The target is the F-box protein PP2-B10-like from Ananas comosus.

Target sequence: MLYVENSFLSVKIHVRKVDENKIAEYLVAVRTHAPKSRGKSIRTDGRGTGSSVVKIRPRDLTISQSETSQCWAWIRDPPSSDEEVAEMMDLCRLEIEGKSDCKDLTTGKTYAAYLIFKIAEESCGLTSPYPDARVALGDHEAKACAVCLDPSKGKKKHEDDVRLPRKRNDGWMEIELGEFTVNRGEEGEKVRMSLSETKVMNWKKGLIVGGIEIRPKKKAA

Starting nanobody sequence: QVKLQESGGGLVQPGGSLRLSCASSVPITIFHNMGWYRQAPGKQRELVAGIQKYGFTAYADSVKGRFTISRDDAKNTVFLQMNSLTTEDTAVYYCNAHATVDRRHVEYWGQGTQVTVSS

In silico complex, binder last:
Amino acid sequence: MLYVENSFLSVKIHVRKVDENKIAEYLVAVRTHAPKSRGKSIRTDGRGTGSSVVKIRPRDLTISQSETSQCWAWIRDPPSSDEEVAEMMDLCRLEIEGKSDCKDLTTGKTYAAYLIFKIAEESCGLTSPYPDARVALGDHEAKACAVCLDPSKGKKKHEDDVRLPRKRNDGWMEIELGEFTVNRGEEGEKVRMSLSETKVMNWKKGLIVGGIEIRPKKKAA
Amino acid sequence: QVKLQESGGGLVQPGGSLRLSCASSVPITIFHNMGWYRQAPGKQRELVAGIQKYGFTAYADSVKGRFTISRDDAKNTVFLQMNSLTTEDTAVYYCNAHATVDRRHVEYWGQGTQVTVSS
Repeated sequence: MLYVENSFLSVKIHVRKVDENKIAEYLVAVRTHAPKSRGKSIRTDGRGTGSSVVKIRPRDLTISQSETSQCWAWIRDPPSSDEEVAEMMDLCRLEIEGKSDCKDLTTGKTYAAYLIFKIAEESCGLTSPYPDARVALGDHEAKACAVCLDPSKGKKKHEDDVRLPRKRNDGWMEIELGEFTVNRGEEGEKVRMSLSETKVMNWKKGLIVGGIEIRPKKKAA
Repeated sequence: QVKLQESGGGLVQPGGSLRLSCASSVPITIFHNMGWYRQAPGKQRELVAGIQKYGFTAYADSVKGRFTISRDDAKNTVFLQMNSLTTEDTAVYYCNAHATVDRRHVEYWGQGTQVTVSS
């Protein structure tokens, strides 16, 4: 019932007076798929990512309110994928956390964690204010860094300490959440990775979460 | 032209209550969400409470259990009931609404109403 009356049109099933095409597109996006991305599956290491050591699936992340359909929709992108991704529908609180053990990591080596994501066509609230990204290992917590998830809709220039996303070969975007080194004695600890915006809590829509990857970081890039 | 008009602000003692209203010049059913934000001097603007068209609500942690957002579609109005007020709630409160117009996301703001909690 909800979608049939969104435009004040006296409706015949799926028609909105002013925004008939928007209703149809919204219902399709909610039910079937993420926005038009030429996205390839992110499930295989050999496609555009290269040497990822750890991949954390969206279902294995802790995403605040991810089981509330008004906040997040679980979709497949592409349709043939055997893995679901999370699309942010319309919410204020952004909190995404991931954890990984260090068993596949090398002591003394520096790694970086990356959020894998897309931006839906009708997104909002993802340019500013900037979410905080953070990585921690054991009691070792790095300083949070501001990130911009959608620089294409904001000012032409972002501040120097704001991380910007990169486009991947598989059609997804990625943004560095932080780097960490596995020190001796920390091999039994878990890396904790987070992205949050809970200070302003502006309305947000259209973030599609594809997971988190951990990769070795080149020396002093 | 969409206009949002806040009312109900004022001076209140700690522990007191206020009810804010945000009247819309158009049916609020065209907005996919509405809400209240506040800004105190020297602080960034922050969500107080939000409500989606279909009833889902969000609250800042600092107001959970004390404030209640509601909507009355027949009156084209969103309300914020504020109970157990403290001096930390002193701020300008802004009504906000979001719509999709011609496949564009559009955001509307009211002019704000001052809430002052003081002995």

Every structure and effect described here is a computer prediction, not a measurement.

The first round makes N33L and M34F in the binder's CDR1 (numbering is sequential along each chain). N33 hydrogen bonds to target D90 and W203 and rests against that tryptophan, which M34 only grazes. The variant is predicted to be less able to bind the target, so the starting design remains the running best. No reliable bound structure emerges. Leucine cannot make the asparagine's hydrogen bonds, a likely cost, though M34F may also contribute.

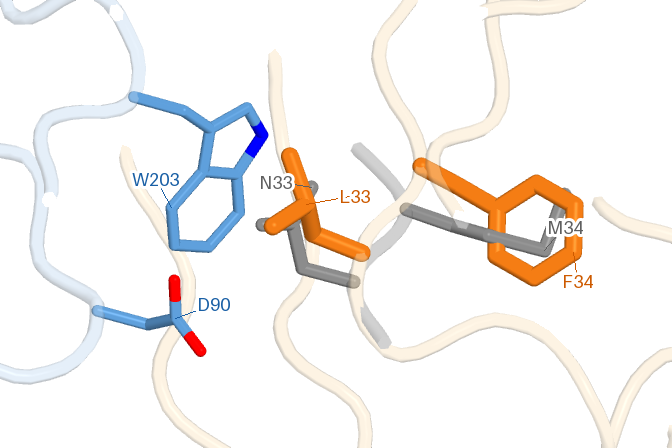
N33L and M34F beside target D90 and W203, with old side chains in gray, new ones in orange and target residues in blue. Each close-up shows one of several predicted models, with close polar atoms joined by dashes; the description keeps to bonds found in a majority of the models.

The next round tries R103E in CDR3, where the arginine forms a salt bridge with target E121. Predicted affinity falls sharply, and the mutation is dropped. The variant cannot be placed with confidence, but the reversed charge probably turns an attraction to E121 into a repulsion.

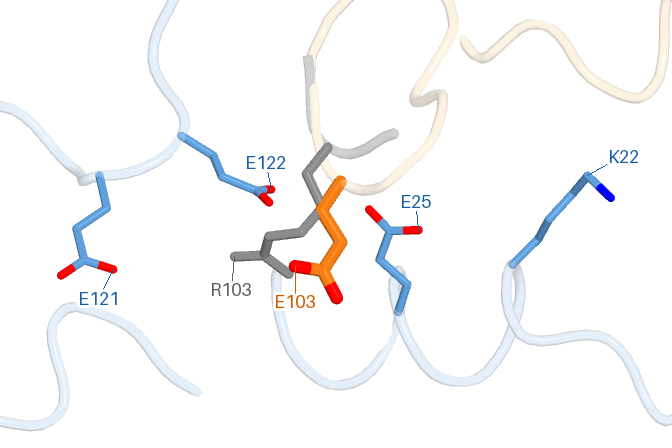
R103E with target K22, E25, E121 and E122.

Round three pairs Q52N in CDR2 with R103G. Q52 hydrogen bonds to the backbone of target Q70 and D90 and lies against W203, while R103 pairs with target E121. Owing to these mutations, the modelled complex weakens, and neither is kept. The binder shifts, N52 retains only the W203 contact, and G103 just brushes target E122. Binder Y54 now meets target Q70 in place of F56, and binder Y37 loses its bond to the target M201 backbone. The lost polar contacts plausibly explain the decline.

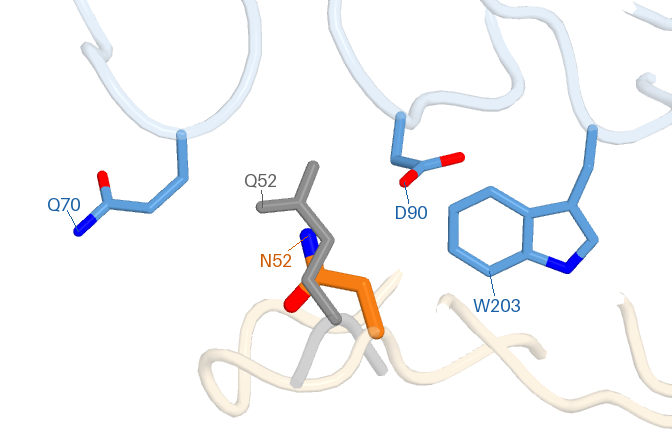
Q52N with target Q70, D90 and W203.

Round four makes D102N, at a CDR3 position with no lasting target contact. With D102N in place, predicted binding is stronger than for the running best, and the mutation is carried forward. N102 makes no consistent contact either, although binder Y54 now touches target N21. The contacts do not clearly explain why removing this charge helps.

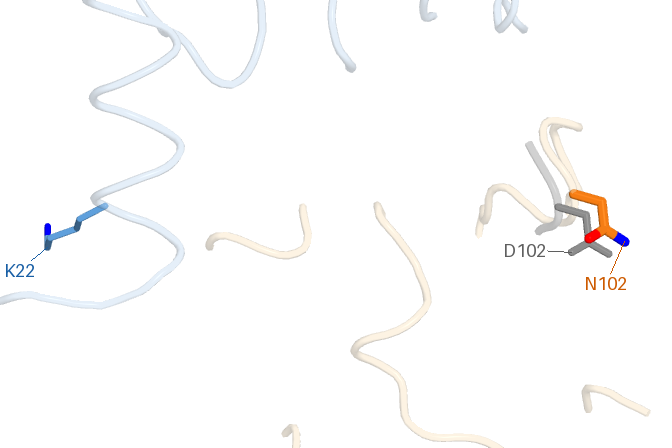
D102N with target K22.

Round five combines N33G with G50L in CDR2. N33 bonds to target D90 and W203, and G50 sits at the edge of that tryptophan. The pair is predicted to hurt binding badly and is discarded. The bound arrangement is uncertain, but glycine gives up the side-chain hydrogen bonds at 33, and leucine at 50 may crowd target W203.

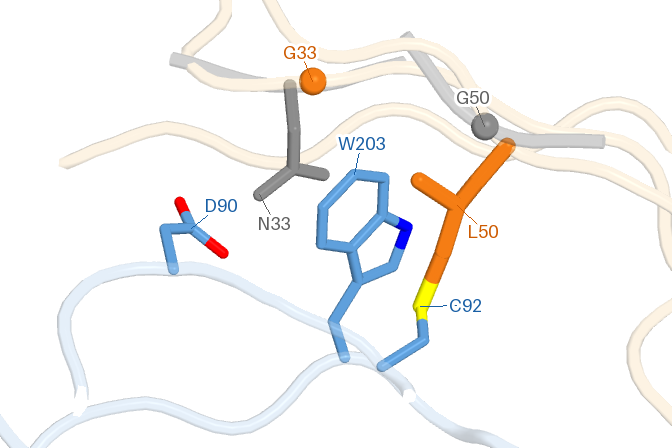
N33G and G50L with target D90, C92 and W203.

Round six brings Q52H together with H98L and H105F in CDR3. Q52 holds the backbone of target Q70 and D90, H98 lies against target W203, and H105 touches target C124. This variant is expected to be far less able to bind, and the running best stands. There is no dependable structure to inspect. A histidine ring may not reproduce the amide's bonding geometry at 52, but its effect cannot be separated from the two hydrophobic replacements.

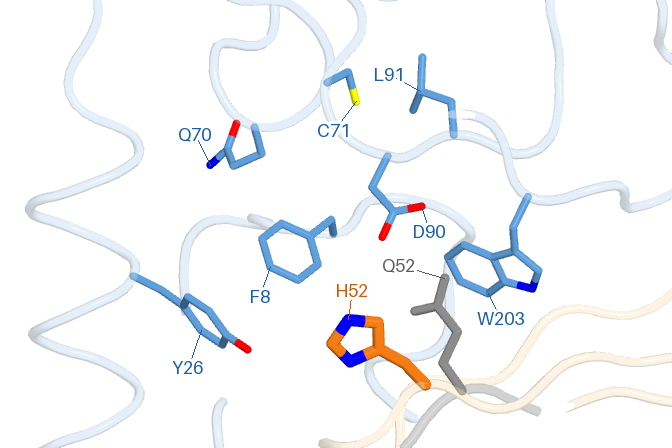
Q52H among target residues including Q70, C71, D90 and W203.

Round seven changes CDR2 with G50F, Y54D and F56Y. G50 skims target W203, Y54 touches target N21, and F56 rests on target T68, Q70 and C71. Computed affinity decreases greatly, so the set is left behind. No clear binding mode is found. One possible cause is that a phenyl ring does not fit where glycine sat, though either other mutation could matter.

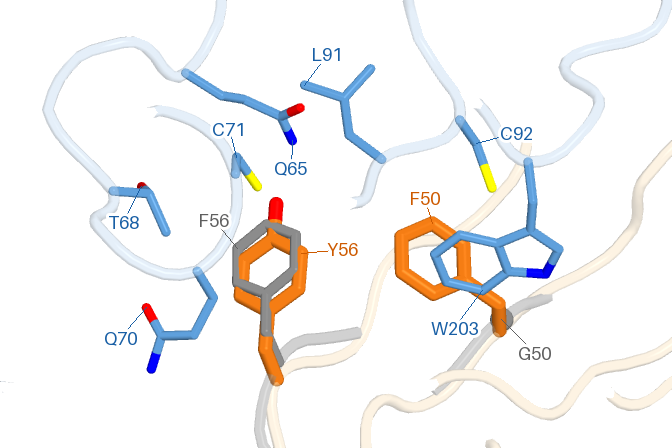
F56Y and G50F, laid onto the earlier design's pose, near target T68, Q70, C71 and W203.

Round eight tests N33V, H98F and T100E. N33 and H98 both contact target W203, N33 also bonds to target D90, and T100 in CDR3 has no regular partner. With these mutations the modelled complex weakens severely, and none is kept. Its geometry is unresolved. Valine, like leucine and glycine before it, has no side-chain hydrogen bonds to offer at 33, which may again be the difficulty.

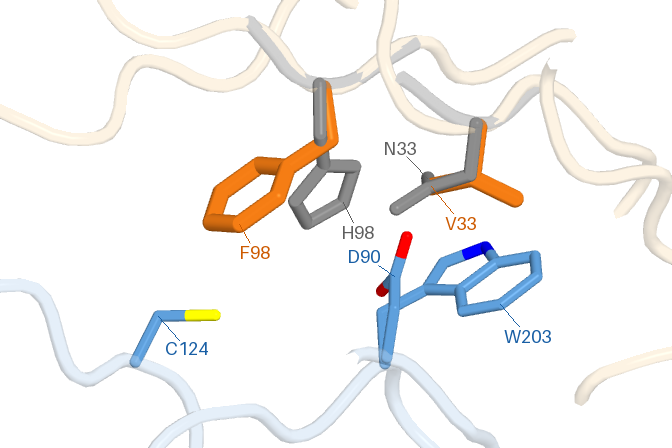
N33V and H98F, laid onto the earlier design's pose, with target D90, C124 and W203.

Round nine makes H98M and H105R, replacing the histidines that touch target W203 and C124, respectively. Predicted binding is much weaker than for the running best, which still carries only D102N. No trustworthy contacts can be read. Exchanging two compact rings for long, flexible side chains may loosen the packing of CDR3.

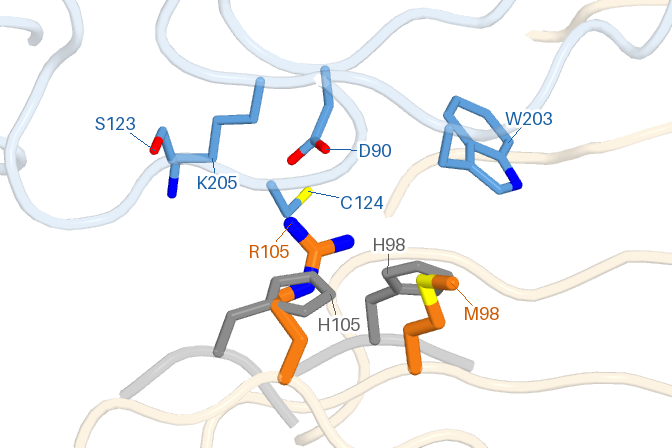
H105R and H98M with target D90, S123, C124, W203 and K205.

Round ten combines Q52N, Y54R and F56Y in CDR2. Q52 bonds to the backbone of target Q70 and D90, Y54 touches target N21, and F56 covers target T68, Q70 and C71. The combination is predicted to help binding, and all three join D102N in the running best.

The binder settles into a shifted position, where N52 makes both backbone bonds and R54 lies against target Q70. Y56 nestles among target Q65, Q70, C71, L91 and W203 and hydrogen bonds to the backbone of C92 and R93. Binder Y59 gains a backbone hydrogen bond with target R93, while framework Y37 lets go of target M201, N202 and the W203 backbone. The new tyrosine hydroxyl is a plausible source of the gain, but it is not tested alone. Q52N and F56Y each appeared in a losing variant earlier, a reminder that a combination's result is not a verdict on each member.

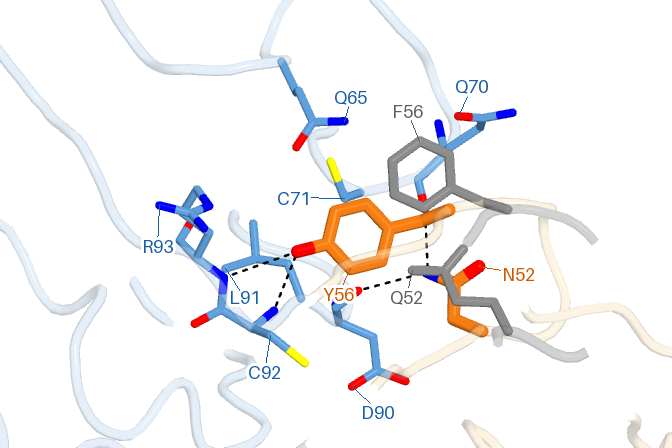
F56Y and Q52N among target residues including Q70, D90, C92 and R93.

Round eleven tries A58K and Y59L in CDR2. A58 sits against target C92, and Y59 has the backbone bond with target R93. The variant is predicted to be much less able to bind and is set aside. K58 reaches target C92 and M201, but the binder moves and L59 has no stable contact. Framework L47 loses those same two target residues, and Y56 loses its bond to C92. The long lysine may be displacing its neighbours from a spot that suits alanine.

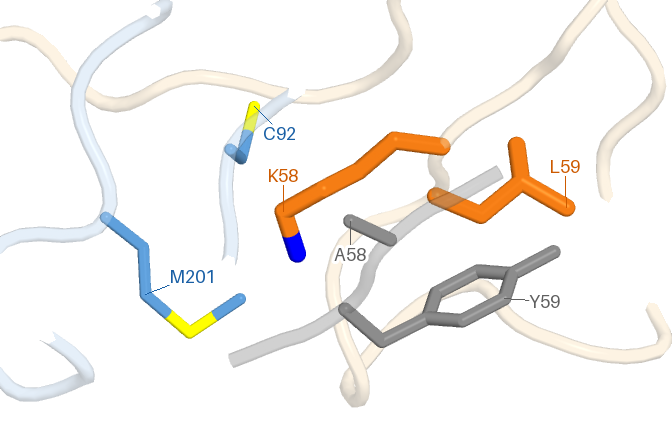
A58K and Y59L with target C92 and M201.

Round twelve makes Y59F and H98I, at positions that contact target R93 and W203, respectively. Predicted affinity drops steeply, and the running best is unchanged. I98 still meets W203, but the binder repositions and F59 only grazes target R93 and M201. N52 loses its bond to target Q70, and Y56 its bonds to target C92 and R93. Either mutation could be pulling CDR2 out of register with the target backbone.

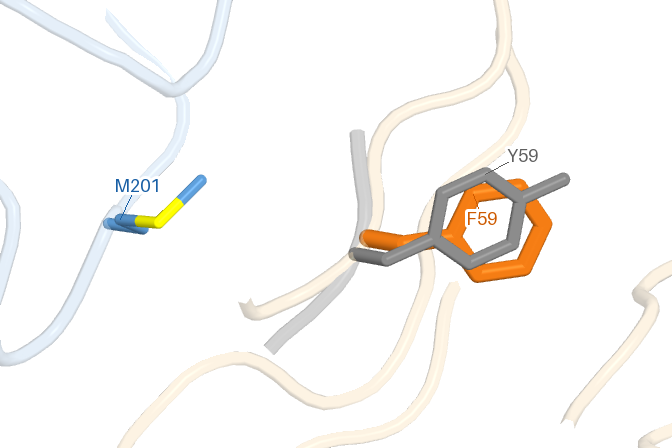
Y59F with target M201.

Round thirteen tests R54K and Y56F. R54 leans on target Q70, while Y56 combines broad ring packing with bonds to the backbone of target C92 and R93. Owing to this pair, the complex is expected to weaken greatly, and both are rejected. No convincing placement is obtained. Phenylalanine served in the starting design, but the remodelled CDR2 may depend on the hydroxyl. A cost from R54K cannot be excluded.

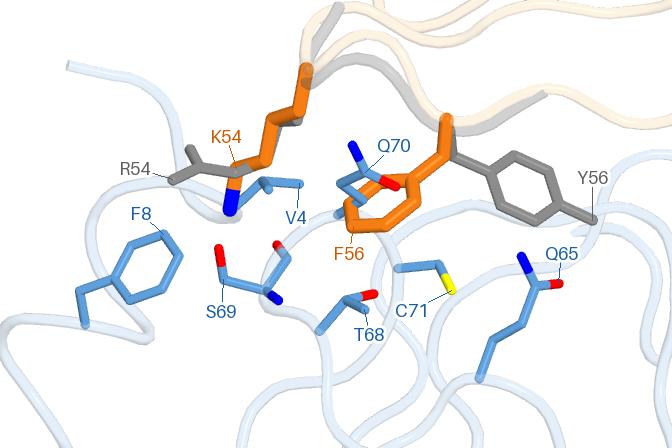
Y56F and R54K, laid onto the earlier design's pose, near target Q65, T68, Q70 and C71.

Round fourteen changes that same tyrosine alone, with Y56Q. Modelled binding is far weaker than for the running best, so Y56 stays. Although the new contacts are uncertain, this single mutation shows that the position matters in its own right. Glutamine can hydrogen bond, so polarity alone seems insufficient. The ring probably both fills the site and aims the hydroxyl.

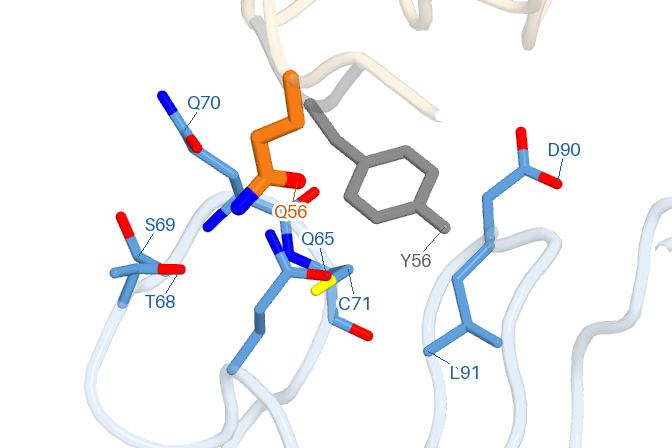
Y56Q among target residues including Q65, Q70, C71 and L91.

Round fifteen makes N33Y, G50A and H98Y. All three original residues border target W203, and N33 also bonds to target D90. The set is computed to hurt binding heavily and is not retained. The binder finds no well-defined position. Each replacement is larger than the original, so together they may leave too little room for the tryptophan.

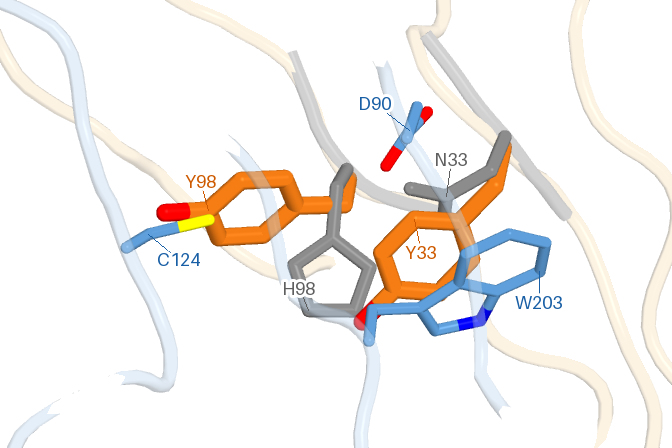
N33Y and H98Y, laid onto the earlier design's pose, with target D90, C124 and W203.

Round sixteen pairs H32R in CDR1 with H98Q. H32 makes only glancing contact with target D90 and K205, and H98 rests on target W203. This variant is predicted to be better able to bind and becomes the running best. R32 forms a salt bridge with D90 and lies along K205, while Q98 preserves the W203 contact. Binder Y56 adds packing against target C92, and Y59 loses its bond with target R93. The salt bridge is a likely contributor, though neither mutation is tested separately.

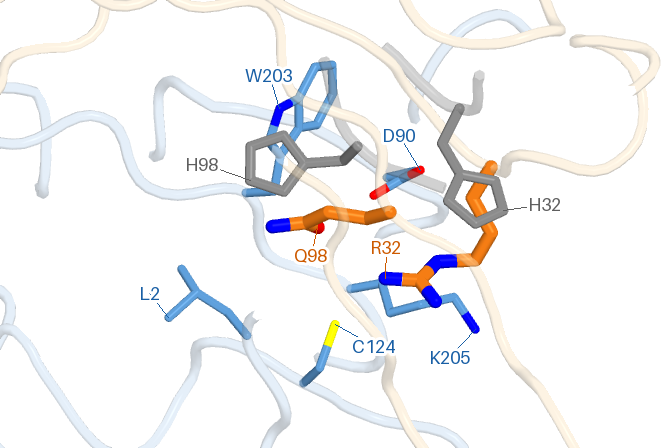
H32R and H98Q with target L2, D90, C124, W203 and K205.

The best design overall carries H32R, Q52N, Y54R, F56Y, H98Q and D102N. It is predicted to bind far better than the starting nanobody, with a confidently modelled interface.

Final sequence: QVKLQESGGGLVQPGGSLRLSCASSVPITIFRNMGWYRQAPGKQRELVAGINKRGYTAYADSVKGRFTISRDDAKNTVFLQMNSLTTEDTAVYYCNAQATVNRRHVEYWGQGTQVTVSS

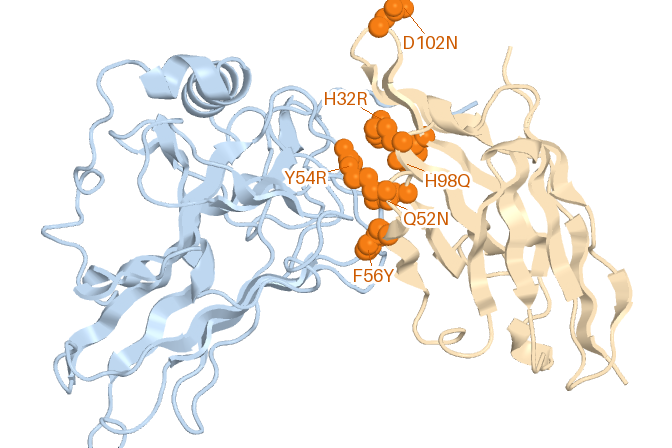
The whole final complex, with the target in pale blue, the binder in pale orange and side chains that differ from the start as orange spheres.

Against this target, the predictions favor a binder that surrounds target W203 without crowding it and hydrogen bonds to the neighbouring loops. In CDR1, that means a long, positive side chain at 32 to reach target D90 and an asparagine at 33 to bond with D90 and W203. In CDR2, it means an amide at 52 for the backbone of target Q70 and D90, an arginine at 54 against target Q70 and M89, and a tyrosine at 56 that both packs and bonds to the backbone of target C92 and R93. Of these, only the tyrosine is supported by a single mutation. At 98, the favored designs present a polar histidine or glutamine to target W203. Binder L47 and a small A58 cover target C92, with L47 also reaching M201. Binder D61 pairs with target R93, although binder K64 leaves a like charge near that arginine.

The predictions disfavor variants that replace N33, enlarge G50 or A58, or put a hydrophobic residue or tyrosine at 98, though all of these were tried only alongside other mutations. They also disfavor glutamate at 103, at least in the starting design, where that position faces target E121. Above all, they favor keeping Y56 and the fit of CDR2 against the target backbone.